# Nanobody substitutions against a CobW/HypB/UreG domain protein

The target was a CobW/HypB/UreG nucleotide-binding domain-containing protein from a marine sediment metagenome.

Target sequence: MEIKVLESVLRVNEELAKSNKNFFKKKDIFAINIMSSPGAGKTSLVVESLKRIKEEIKSAVIVGDYTGKIDAERIGKLEIPTLQLETASCHLDANMLSQALKNMDLENINLLFIENVGNLICPAEYKLGVNKNIVILSTPEGSDKPFKYPLMFSISDVLIINKIDLIQSVDFNIEKVKSTVLKLNPKIKIFTMSCKTSEGIDNWTNWIKSELKM

Starting nanobody, numbered sequentially along the chain: QVQLQQSGGGLVQAGGSLRLSCAASGRTSSIHWIGWFRQAPGKEREFVGGIYILSAFTTYADSVRGRFTISRDDAKATVYLQMNSLKPEDTAVYYCATEDHSLSSDDGFDSLIWGQGTQVTVSS

All structures and binding outcomes described here were computed, not measured.

## E to G at position 99

Changing E to G at position 99 was predicted to make the binder far less potent than the template (the best design so far, here the starting one). In CDR3, E99 had rested against target I121, but the variant could not be placed reliably on the target. Glycine removes the side chain and loosens the backbone, and either effect could have been responsible.

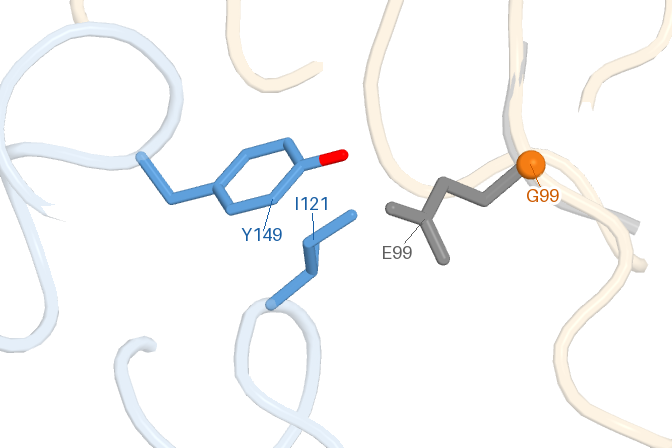
E to G at position 99 near target I121 and Y149, with the variant laid onto the template's pose (old side chain gray, new residue orange, target blue). Dashes in these pictures mark polar contacts in a single prediction; the discussion ignores those that don't recur across predictions.

## Y to L at position 52

The binder was modified by Y to L at position 52, and its predicted affinity fell sharply. This CDR2 tyrosine had packed against target I121, E125, Y149 and L151 and hydrogen-bonded to the backbone of Y149 and L151. No convincing binding mode emerged with leucine, which suggested that the site needed the ring, its hydroxyl or both.

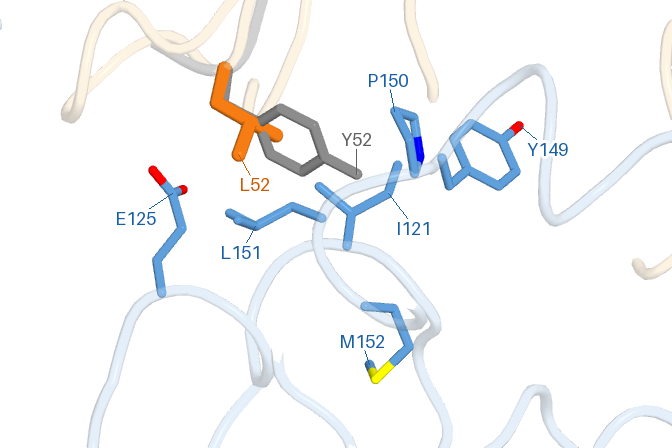
Y to L at position 52, overlaid on the template's pose among target I121, E125, Y149 and L151.

## F to Q at position 57

The variant with F to Q at position 57 performed far worse than the template in the predictions. F57, in CDR2, had lain against target P150 and L151. The variant's placement was uncertain, but a flexible, polar amide was probably a poor cover for that nonpolar patch.

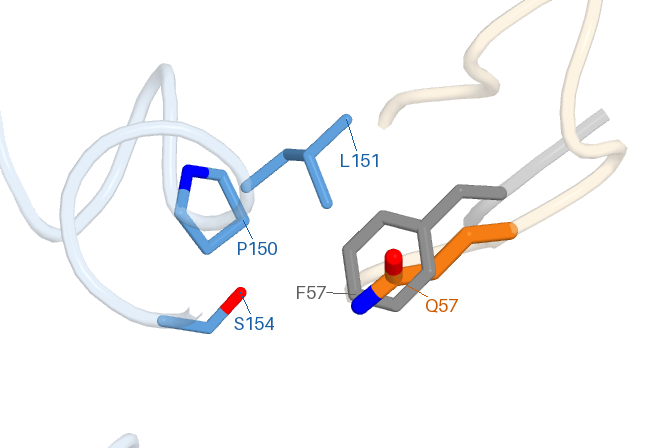
F to Q at position 57, with target P150, L151 and S154.

## I to P at position 53

Substituting I to P at position 53 was expected to leave the binder less potent than the template. I53 had only grazed target L6, and proline made no lasting contact. However, the neighbouring binder residue Y52 lost its packing against target Y149, so proline's constrained backbone may have distorted CDR2.

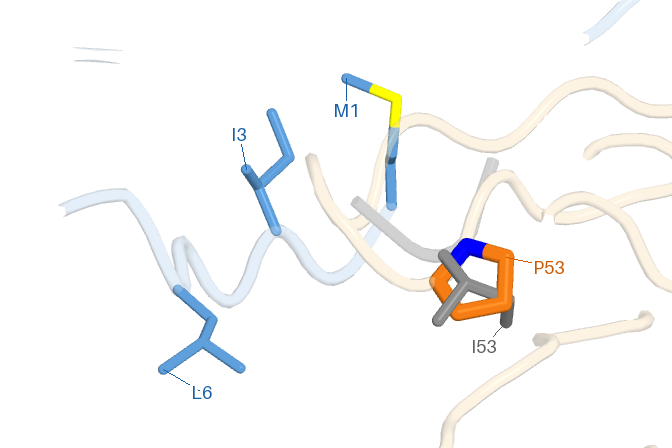
I to P at position 53, with target M1, I3 and L6.

## L to F at position 54

With L to F at position 54, modelled affinity fell below the template's. Both side chains reached from CDR2 to target L6, L10, E125 and Y126, so the contacts alone did not explain the loss. The branched leucine may simply have fitted better than a larger, flat ring.

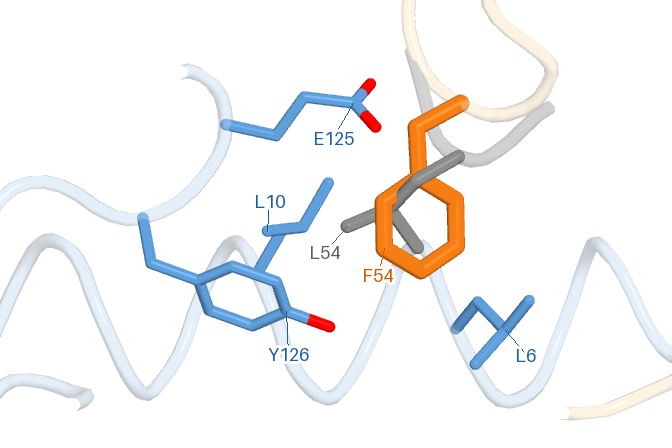
L to F at position 54, among target L6, L10, E125 and Y126.

## F to H at position 57

The design carrying F to H at position 57 was predicted to fare far worse than the template. It had no dependable pose to set beside the packing of F57 on target P150 and L151. Histidine kept a ring yet failed as glutamine had, implying that hydrophobicity mattered here.

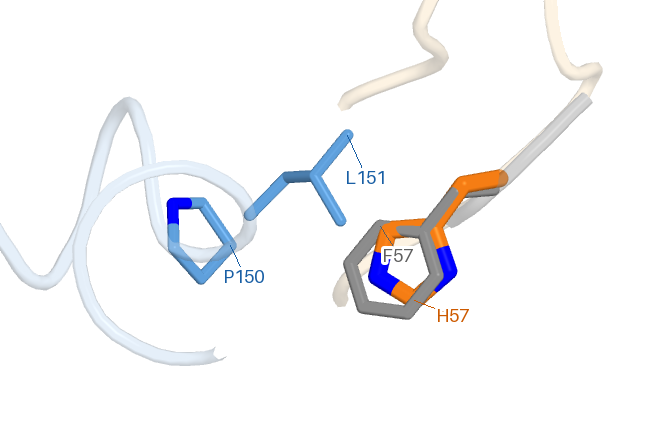
F to H at position 57, beside target P150 and L151.

## L to F at position 103

Changing L to F at position 103 left predicted potency about level with the template's. The CDR3 leucine had made no consistent contact, and phenylalanine merely brushed target A88, apparently too little to matter. The template kept leucine.

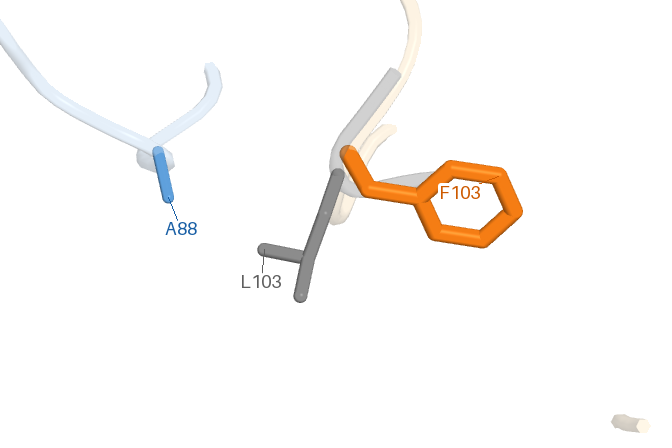
L to F at position 103, with target A88.

## T to L at position 59

When the binder was altered by T to L at position 59, its computed affinity dropped far below the template's. T59, in CDR2, had sat against target P150, and the variant found no well-defined pose. Leucine may have been too bulky, or less suited to the local backbone than the β-branched threonine.

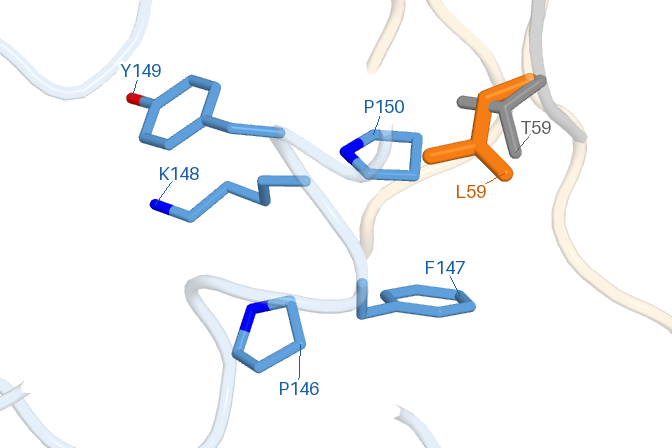
T to L at position 59, superposed on the template's pose beside target residues P146 to P150.

## L to Y at position 112

The variant with L to Y at position 112 performed far better than the template in the predictions. L112, in CDR3, had no stable contact, whereas tyrosine hydrogen-bonded to target Y149. Nearby, binder D110 gained salt bridges to target K145 and K148 and its own hydrogen bond to Y149.

The longer, hydroxyl-tipped side chain probably anchored this end of CDR3 and so presented the aspartate to the lysines. Much of the benefit may therefore have come through a residue that had not changed. This design became the template.

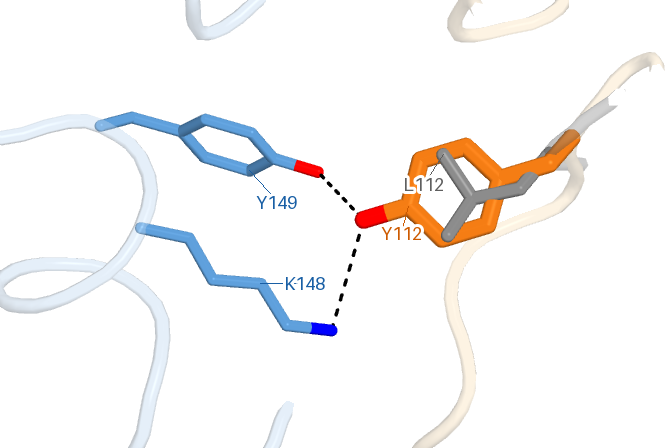
L to Y at position 112, with target K148 and Y149.

## F to R at position 109

Substituting F to R at position 109 was predicted to make the binder more potent than the new template. F109, in CDR3, had touched target S37 in the starting design, but had no persistent contact once Y112 was present. Arginine had none either, so direct contacts did not explain the gain, although an exposed site might favor a charged residue. R109 was carried forward with Y112.

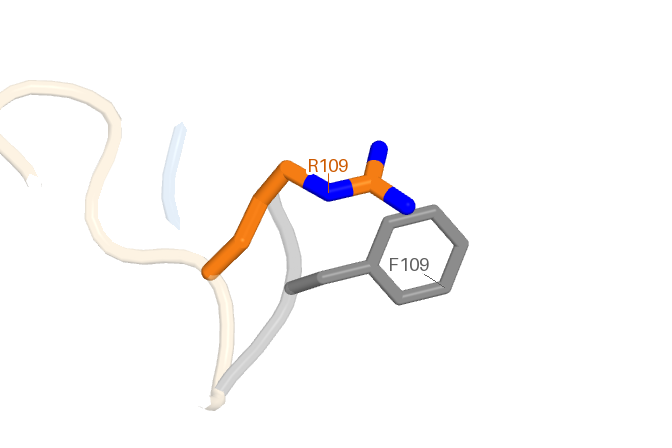
F to R at position 109, with no target residue close enough to draw.

## Y to W at position 112

The template was modified by Y to W at position 112, and its predicted affinity fell steeply. Y112 had by then been hydrogen-bonding to target K148 as well as Y149, while tryptophan only skimmed Y149.

Elsewhere, binder Y52 lost its bond to the backbone of target L151, and binder E99 lost both a hydrogen bond to target N119 and its packing on I121. Binder H101 gained packing against N119. Together with the leucine result, this pointed to a need for tyrosine's shape and hydroxyl, which bulk could not replace.

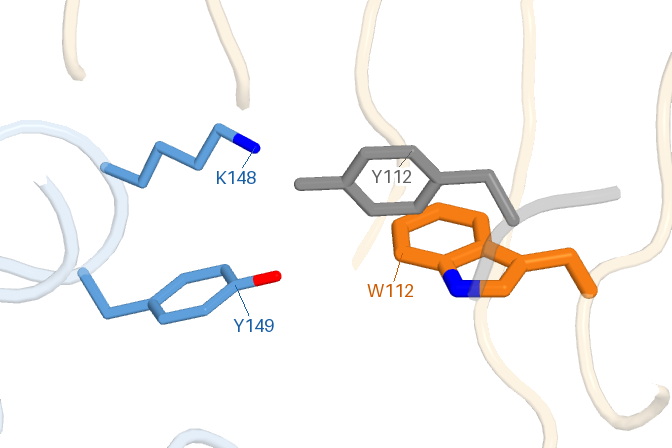
Y to W at position 112, beside target K148 and Y149.

## H to F at position 32

The design with H to F at position 32 was computed to perform on par with the template. Phenylalanine kept this CDR1 position against target C90 and C122 and added H91. Either ring seemed adequate, and the template retained histidine.

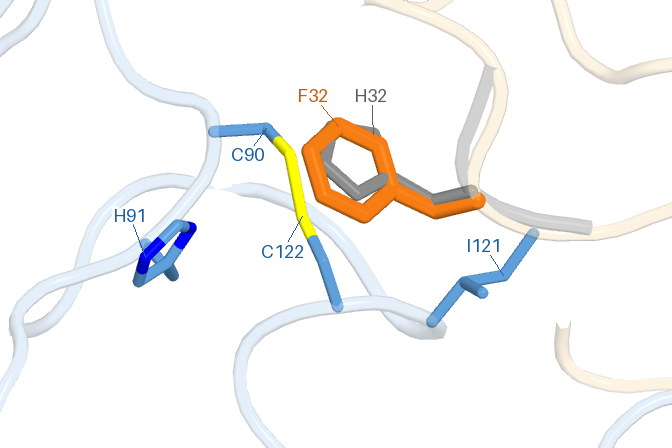
H to F at position 32, with target C90, H91, I121 and C122.

## S to R at position 55

Changing S to R at position 55 was expected to leave the binder about as potent as the template. The CDR2 serine had hydrogen-bonded to target E125 through both its backbone and its side chain. Arginine bonded to the backbone of E125 instead, and binder H32 gained a hydrogen bond to the same glutamate. The exchange may have balanced out, and it was not kept.

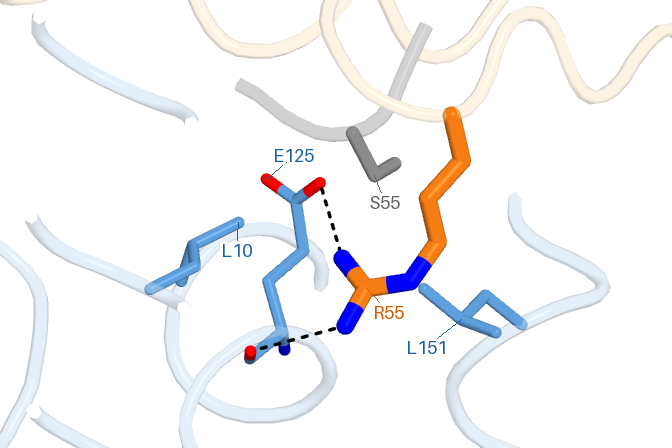
S to R at position 55, with target L10, E125 and L151.

## D to E at position 107

After D to E at position 107, modelled affinity held steady. Both acids made only glancing contact from CDR3 with target P140, so the extra methylene appeared to offer nothing. The template stayed as it was.

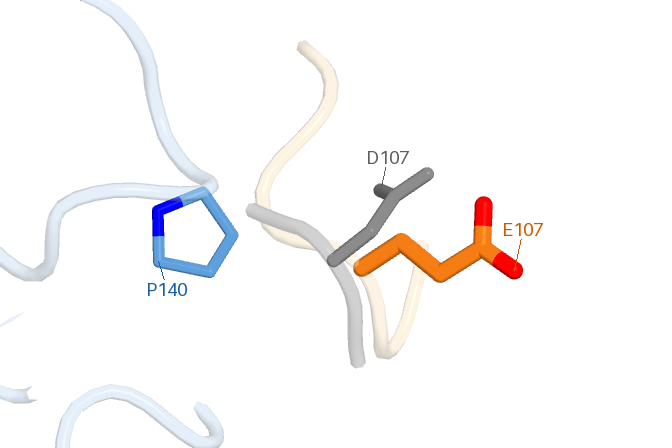
D to E at position 107, near target P140.

## W to F at position 33

The variant with W to F at position 33 was predicted to do worse than the template. The smaller CDR1 ring still met target I121 and Y149, and binder A61 gained contact with target F147. However, hydrogen bonds were lost from binder E99, D110 and Y112 to target N119, Y149 and K148, respectively. Tryptophan's bulk may have held CDR3 in register with those partners.

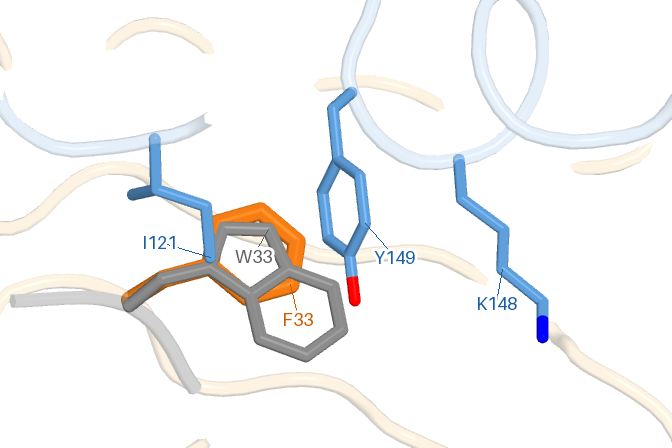
W to F at position 33, with target I121, K148 and Y149.

## The final design and what the target favored

The best design combined L to Y at position 112 with F to R at position 109. It was predicted to bind far better than the starting nanobody, although confidence in its modelled interface was only moderate.

Final sequence: QVQLQQSGGGLVQAGGSLRLSCAASGRTSSIHWIGWFRQAPGKEREFVGGIYILSAFTTYADSVRGRFTISRDDAKATVYLQMNSLKPEDTAVYYCATEDHSLSSDDGRDSYIWGQGTQVTVSS

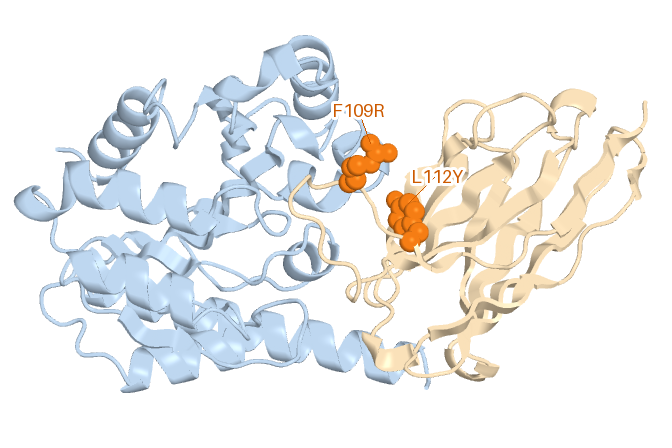
The whole final complex, with the target pale blue, the binder pale orange and the substituted side chains R109 and Y112 as orange spheres.

The predictions favored a largely aromatic core, with binder W33 and Y52 against target I121 and Y149. Around it they favored a hydrophobic ring at 57 and a compact threonine at 59 over target P150, and leucine at 54 against target L6, L10 and Y126. Framework residues F37 and F47 also packed against target K148, but were never varied.

In CDR3, the preference was for polar partners: E99 for target N119, D110 for target K145 and K148, and tyrosine at 112 for target K148 and Y149. Arginine was favored over phenylalanine at 109 despite lacking a steady partner. Binder position 32 accepted either ring, 55 accepted either hydrogen-bond donor, and the peripheral substitutions at 103 and 107 made little difference.

The predictions argued against smaller side chains at binder positions 33, 52 and 99, bulkier ones at 54 and 59, polar ones at 57, proline at 53 and tryptophan at 112.